User: A phenylalanine on a loop of a bacterial DUF952 domain-containing protein lies in the site this antibody Fv is modelled to cover. How does the antibody meet it?

Target: MLIYKILRADEWAALQSSGETAGAPIDVSDGFVHFSTAEQVRETAAKHFAGADGLLLLAFDANALGEALKWEVSRGGALFPHLYAPLRLADVLWHKVLPFENGAHEFPDDL

Starting antibody: VH: QVQLVQSGAEVKKPGASVKVSCKGSGYTFTYGLLHWVRQAPGQRLEWIGEIAIRYGNTKYNQKFKGRVTLTVDISASTAYMELSSLRSEDTAVYYCARRLADPDDPDIKMIWGQGTLVTVSS VL: DVVMTQSPLSLPVTPGEPASISCRSSQSHLLGGGGVLINWYLQKPGQSPQLLIYGVSDRASGVPDRFSGSGSGTDFTLKISRVEAEDVGVYYCMQKDMYSTTFGQGTKVEIK

Computed backbone of the complex, before any changes:
Amino acid sequence: MLIYKILRADEWAALQSSGETAGAPIDVSDGFVHFSTAEQVRETAAKHFAGADGLLLLAFDANALGEALKWEVSRGGALFPHLYAPLRLADVLWHKVLPFENGAHEFPDDL
Amino acid sequence: QVQLVQSGAEVKKPGASVKVSCKGSGYTFTYGLLHWVRQAPGQRLEWIGEIAIRYGNTKYNQKFKGRVTLTVDISASTAYMELSSLRSEDTAVYYCARRLADPDDPDIKMIWGQGTLVTVSS
Amino acid sequence: DVVMTQSPLSLPVTPGEPASISCRSSQSHLLGGGGVLINWYLQKPGQSPQLLIYGVSDRASGVPDRFSGSGSGTDFTLKISRVEAEDVGVYYCMQKDMYSTTFGQGTKVEIK
Repeated sequence: MLIYKILRADEWAALQSSGETAGAPIDVSDGFVHFSTAEQVRETAAKHFAGADGLLLLAFDANALGEALKWEVSRGGALFPHLYAPLRLADVLWHKVLPFENGAHEFPDDL
Repeated sequence: QVQLVQSGAEVKKPGASVKVSCKGSGYTFTYGLLHWVRQAPGQRLEWIGEIAIRYGNTKYNQKFKGRVTLTVDISASTAYMELSSLRSEDTAVYYCARRLADPDDPDIKMIWGQGTLVTVSS
Repeated sequence: DVVMTQSPLSLPVTPGEPASISCRSSQSHLLGGGGVLINWYLQKPGQSPQLLIYGVSDRASGVPDRFSGSGSGTDFTLKISRVEAEDVGVYYCMQKDMYSTTFGQGTKVEIK
């Protein structure tokens, strides 16, 4: 099962440079890395990244993240994947530019 | 309506231990971090440590290594900070604090307890 | 360990005038580069601290727009565009990473 993380360009650069990160500011604040499912990620972009340029969409295999990945009730009463460990470059399956065009971020068609 | 209510002031002798409680009301302890911060009279804020509310993972300021223990009783919506081998330098107001909102909600708000004065004197 | 150094430590201001507080981290960090959180707090006289600025530049809920944060690398700034009487207190910058949380010394802002 794929799960997704949106990073800003400087956050992605830091992950590439260090090999791991505690995540975006919100992840550091909450003590876990926030992810979204395919069904959640467009709303995540709209709520947290409205109008932002320079975003990267990162994909992860939820099963490969192990016990540190917890599915917890959050926004709208839905289960969200939360990783209680550093985000690691080695766990990224692929990354893509997530452009903002025509009032929304353009996601890959096959999420 | 969400509040963090801390236990009352304490006076301790050097070498004793103190256990300060921090009770959530209006909002259950579920996810995220609870932080403990102290402030000695006239001094800066000093981070003591943090605990992941749901799973109990802790991180501590190295200054307090071996002397501080953080715990959470989820069923009582109460966090505890125990500081052992007290010294006069530990005289301070002790605060708990946490982020308020569902973890994946974009709102950023923090709430702080009212503080607990711990006085260490011989 | 990370050390956060604030300047100035005391800042007398005239109401209606701008104020600026700087904060420097002892370790080089990337602005918004993931794994580092930079916050600003205000502690008004006799009160618990309150969050003003989250993640370098984002105002916390309910914080007036006269407060703004900026910075990158090791250098961060809190600005108050027009100081009001209710803004008196001690301002703290804070850095958090996956290992620790560190506050600056505080800047006492008071009305002249």

Advisor: Numbering sequentially along each chain, that is target F32, and heavy-chain Y31 and P103 rest against it. Heavy-chain D104 hydrogen-bonds to target H34, S74 and H82, heavy-chain R99 pairs with target D30, and light-chain L37 covers target P25, V28 and S29. All structures and outcomes here are computed predictions, not measurements.

User: Say whether heavy-chain Y31->W with P103->Y raises predicted binding.

Advisor: It does, making this variant the incumbent, the design to beat. The larger tryptophan keeps the hydrogen bond to the target V73 backbone and adds target D30, H34 and H82. Heavy-chain Y103 reaches target I26, H34 and H48, while heavy-chain D104 loses hydrogen bonds. Broader aromatic packing may outweigh that loss.

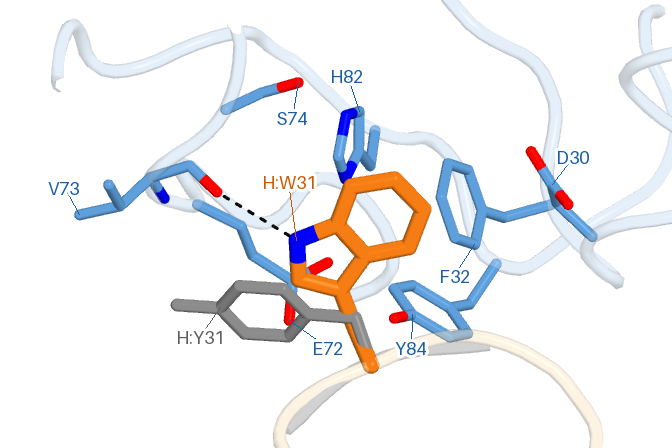
Heavy-chain Y31->W near target F32, E72 and H82, with the old side chain gray, the new one orange and target residues blue. Here and below, any dashes link polar atoms that lie close in one sampled model; a bond that most other predictions lack is treated as absent in the text.

User: Relative to the incumbent, is the variant with heavy-chain R54->W and D104->A plus light-chain G33->K tighter or looser?

Advisor: Looser, by prediction. Alanine cannot keep the salt bridge from heavy-chain D104 to target R75, although heavy-chain D102 takes up that partner. The other two new side chains only graze the target, so the missing aspartate is a plausible cause.

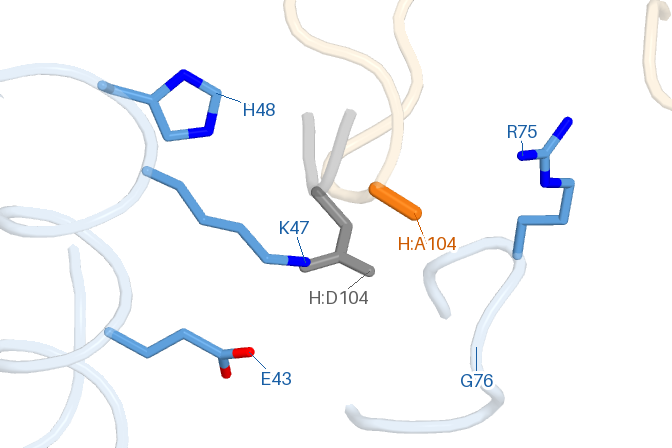
Heavy-chain D104->A near target K47, H48 and R75.

User: Are heavy-chain W31->R and R99->M with light-chain K96->I predicted to strengthen or weaken binding?

Advisor: Predicted to weaken it. Heavy-chain R31 pairs with target E72 but gives up the packing around target F32, and methionine loses the salt bridge to target D30. Light-chain I96 meets target S29 instead of V28. The whole pose shifts, making blame hard to assign.

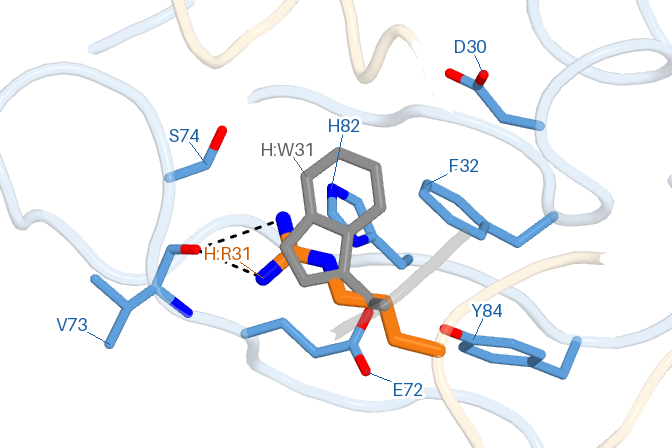
Heavy-chain W31->R near target F32, E72 and V73.

User: What consequence do heavy-chain D104->E and D105->L with light-chain G35->N have?

Advisor: Predicted binding becomes weaker. Glutamate still touches target R75 but forms no salt bridge, suggesting that length matters as well as charge. Light-chain N35 bonds to target T21 through its side chain instead of its backbone, and heavy-chain position 105 stays clear of the target.

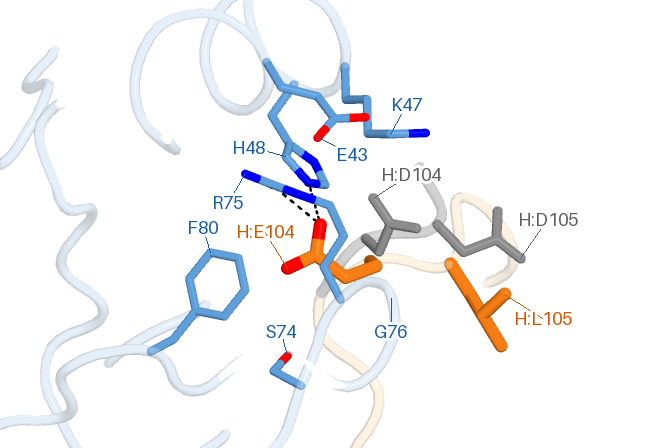
Heavy-chain D104->E and D105->L near target H48, S74 and R75.

User: Say whether heavy-chain D104->E with light-chain L37->F raises binding.

Advisor: It doesn't; predicted binding falls sharply. The old residues engage target R75 and the target P25, V28 and S29 patch, but the variant cannot be placed reliably, so there are no new contacts to explain the drop.

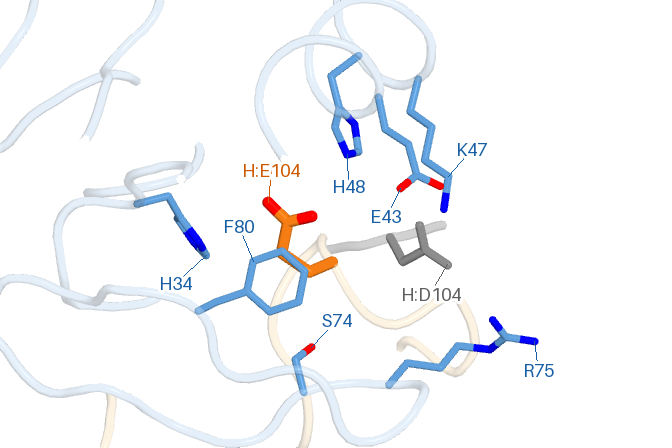
Heavy-chain D104->E near target H34, H48 and R75.

User: Is the variant with heavy-chain Y103->P plus light-chain G34->L and Y54->T tighter or looser than the incumbent?

Advisor: Tighter in the prediction, and all three substitutions carry forward. Where glycine only skims the surface, light-chain L34 nestles against target E11, A14, L15, T21 and G23. Covering this partly nonpolar patch probably offsets light-chain T54 letting go of target I26 and S29. Heavy-chain position 103 moves its contacts to target S74 and R75.

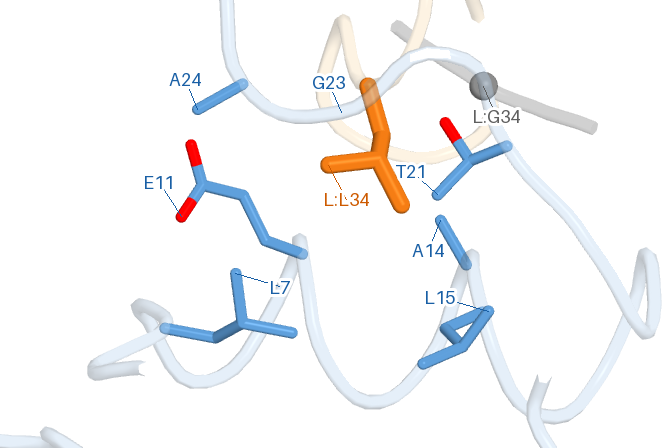
Light-chain G34->L near target E11, A14 and L15, with the old binder laid onto the new pose.

User: Are heavy-chain W31->E and P103->Y with light-chain L34->G predicted to strengthen or weaken binding?

Advisor: Predicted to weaken it greatly. Heavy-chain E31 replaces aromatic packing with a negative charge beside target E72, likely a repulsion. Glycine vacates the leucine's patch, and heavy-chain Y103 only brushes target S74 and R75.

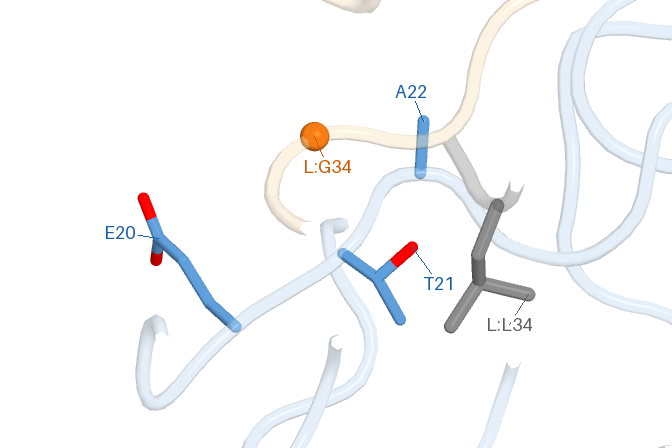
Light-chain L34->G near target E20, T21 and A22, with the old binder laid onto the new pose.

User: What do heavy-chain W31->L and light-chain G35->Y do to binding?

Advisor: Modelled binding becomes much weaker. Heavy-chain L31 retains only target E72 and has no side-chain donor for the target V73 backbone. Light-chain Y35 loses glycine's backbone bonds to target T21 and G23 and takes target E11 and A14 from light-chain L34, apparently competing with its neighbour.

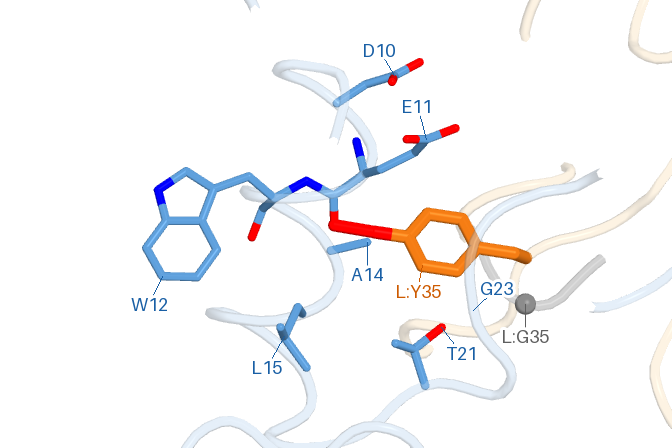
Light-chain G35->Y near target E11, A14 and G23.

User: Say whether heavy-chain P103->R and K109->Q with light-chain L31->E raise binding.

Advisor: They don't; they lower it in the prediction. Heavy-chain R103 trades target S74 and R75 for H34 and H48, and light-chain M98 loses target A22. The other two positions have little or no contact before or after. These exchanges offer no clear explanation.

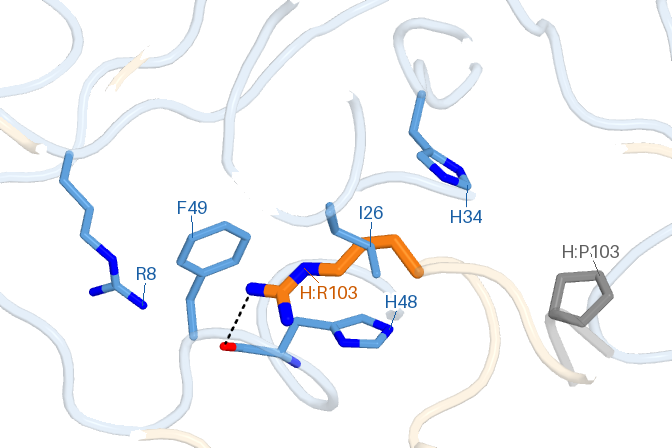
Heavy-chain P103->R near target H34 and H48, with the old binder laid onto the new pose.

User: Against the incumbent, is heavy-chain P103->L with light-chain G32->A and L34->P tighter or looser?

Advisor: Far looser, as computed. Light-chain P34 merely skirts target E20, T21 and A22, so losing the leucine's packing is a likely cost. Heavy-chain L103 leaves target S74 and R75 for H34, while light-chain position 32 remains peripheral.

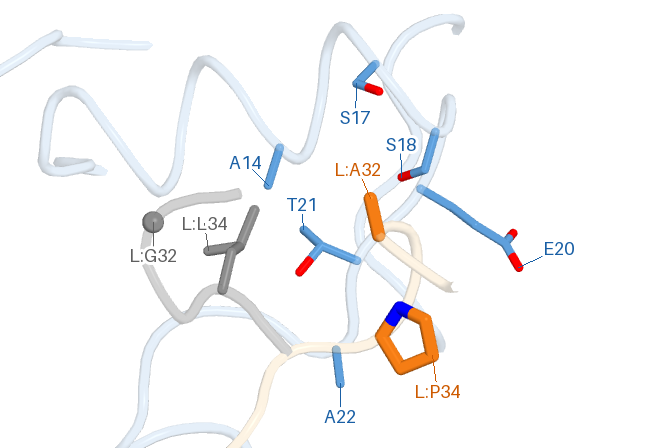
Light-chain L34->P and G32->A near target A14, S18 and T21, with the old binder laid onto the new pose.

User: Are heavy-chain W31->Y, A52->N and R99->K predicted to strengthen or weaken binding?

Advisor: Predicted to strengthen it, and this becomes the incumbent. Tyrosine keeps target F32, E72 and H82 and the bond to the target V73 backbone. Lysine preserves the salt bridge to target D30, and asparagine just reaches target Y84. Such similar contacts leave the gain unexplained.

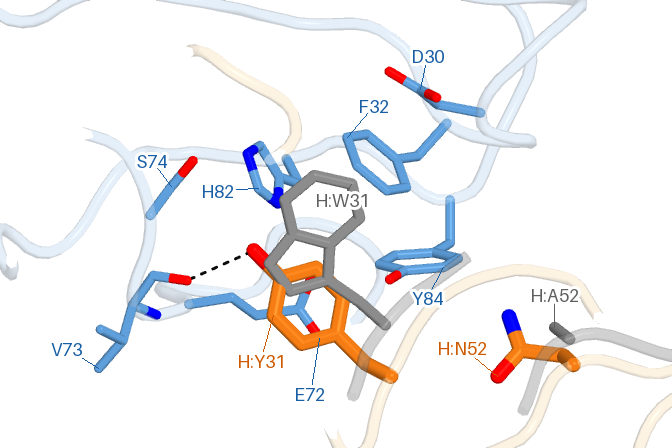
Heavy-chain W31->Y and A52->N near target F32, V73 and Y84.

User: What consequence do heavy-chain K99->R, D102->L and D104->L have?

Advisor: Predicted binding becomes far weaker. In the incumbent, heavy-chain D104 hydrogen-bonds to target H34, S74 and H82, which a leucine side chain cannot do. Heavy-chain L102 also loses target S74. Arginine still pairs with target D30, so suspicion falls on removing the aspartates.

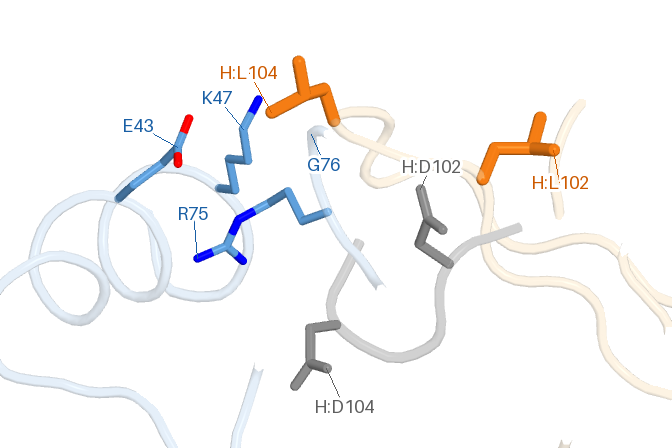
Heavy-chain D104->L and D102->L near target K47, R75 and G76, with the old binder laid onto the new pose.

User: Say whether heavy-chain Y31->D with P106->D raises binding.

Advisor: It doesn't; computed binding drops. Heavy-chain D31 loses all the tyrosine's contacts, and heavy-chain R54 no longer pairs with target E72. Heavy-chain D106 leaves target H48 and gains a salt bridge to target K47, seemingly too little compensation.

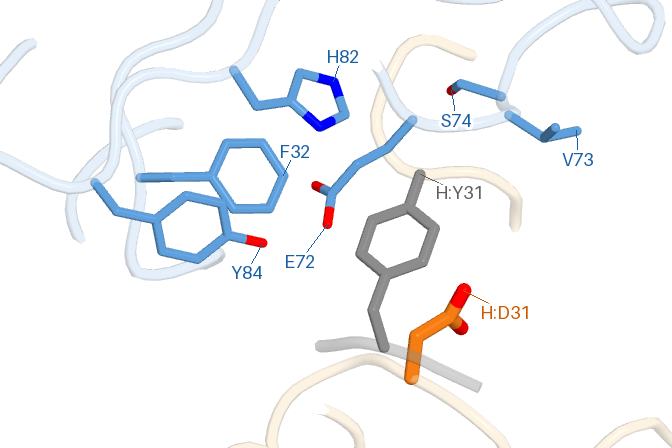
Heavy-chain Y31->D near target F32, E72 and H82.

User: Is the variant with heavy-chain Y31->F and D105->S plus light-chain L37->I tighter or looser than the incumbent?

Advisor: Much looser, by prediction. Lacking the hydroxyl, heavy-chain F31 cannot bond to the target V73 backbone, and it loses target H82. Light-chain I37 keeps target P25 but not V28 or S29. Heavy-chain S105 sheds faint contacts, and heavy-chain D104 loses its bond to target H34. Modest chemical changes may add up here.

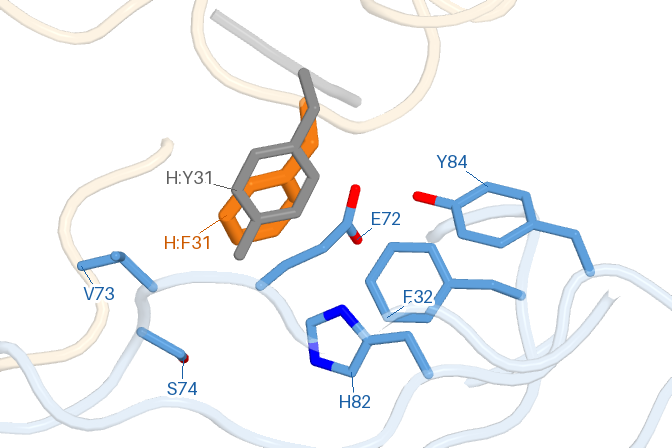
Heavy-chain Y31->F near target F32, V73 and H82.

User: Are heavy-chain Y31->L and L33->K with light-chain G35->W predicted to strengthen or weaken binding?

Advisor: Predicted to weaken it severely. In the incumbent these positions engage the target F32 patch, target D30 and G31, and the target G23 backbone, respectively. No trustworthy arrangement emerges for the variant, so the cause stays open.

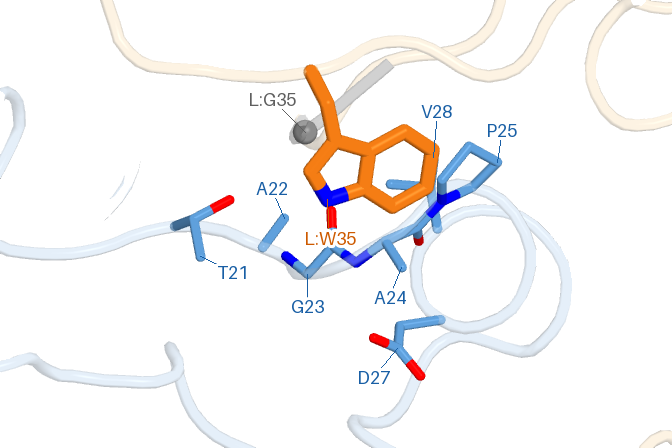
Light-chain G35->W near target T21, G23 and P25, with the variant laid onto the earlier design's pose.

User: What does heavy-chain K99->Y with light-chain L37->T and D97->I do to binding?

Advisor: Expected binding becomes much weaker. Tyrosine touches target S29 but forfeits the salt bridge to target D30, and the smaller threonine holds only target P25. Heavy-chain D104 also loses bonds to target H34 and H48. Each loss may contribute, whereas light-chain position 97 grazes target V28 either way.

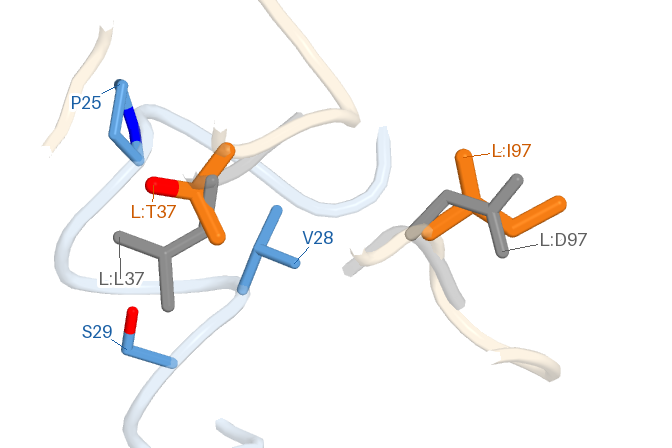
Light-chain L37->T and D97->I near target P25, V28 and S29.

User: Which design ranks best overall?

Advisor: The one differing from the start by heavy-chain A52->N and R99->K and light-chain G34->L and Y54->T. Its predicted binding is far better than the start's, and its interface is confidently modelled.

Its sequence: VH: QVQLVQSGAEVKKPGASVKVSCKGSGYTFTYGLLHWVRQAPGQRLEWIGEINIRYGNTKYNQKFKGRVTLTVDISASTAYMELSSLRSEDTAVYYCARKLADPDDPDIKMIWGQGTLVTVSS VL: DVVMTQSPLSLPVTPGEPASISCRSSQSHLLGGLGVLINWYLQKPGQSPQLLITGVSDRASGVPDRFSGSGSGTDFTLKISRVEAEDVGVYYCMQKDMYSTTFGQGTKVEIK

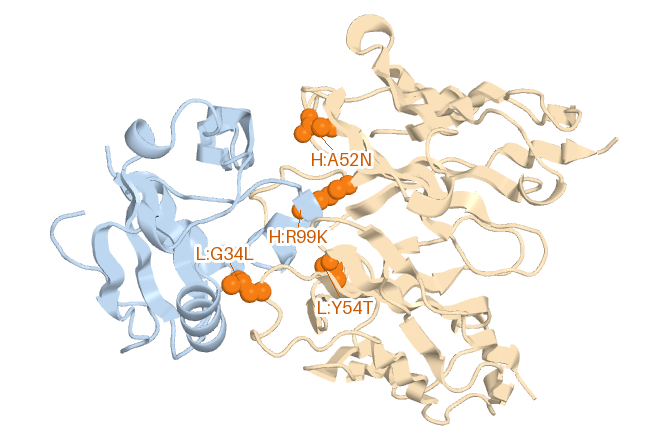
The whole final complex, with the target pale blue, the binder pale orange and side chains that differ from the start as orange spheres.

User: What does this target want from a binder?

Advisor: Substitutions come in groups here, so each preference is an inference. At heavy-chain position 31, the predictions favor tyrosine or tryptophan, rings that cover target F32 while donating a hydrogen bond to the target V73 backbone. They favor lysine or arginine at heavy-chain 99, opposite target D30, and aspartate at heavy-chain 104, among target H34, S74, R75 and H82.

On the light chain, they favor leucine at 34 against target A14 and L15, glycine at 35 for backbone pairing with target G23, and leucine at 37 across target P25, V28 and S29.

They disfavor charged residues, leucine or phenylalanine at heavy-chain 31, an uncharged heavy-chain 99, and bulk at light-chain 35. Even close substitutes, such as glutamate at heavy-chain 104 or isoleucine at light-chain 37, appear only in variants predicted to bind less well.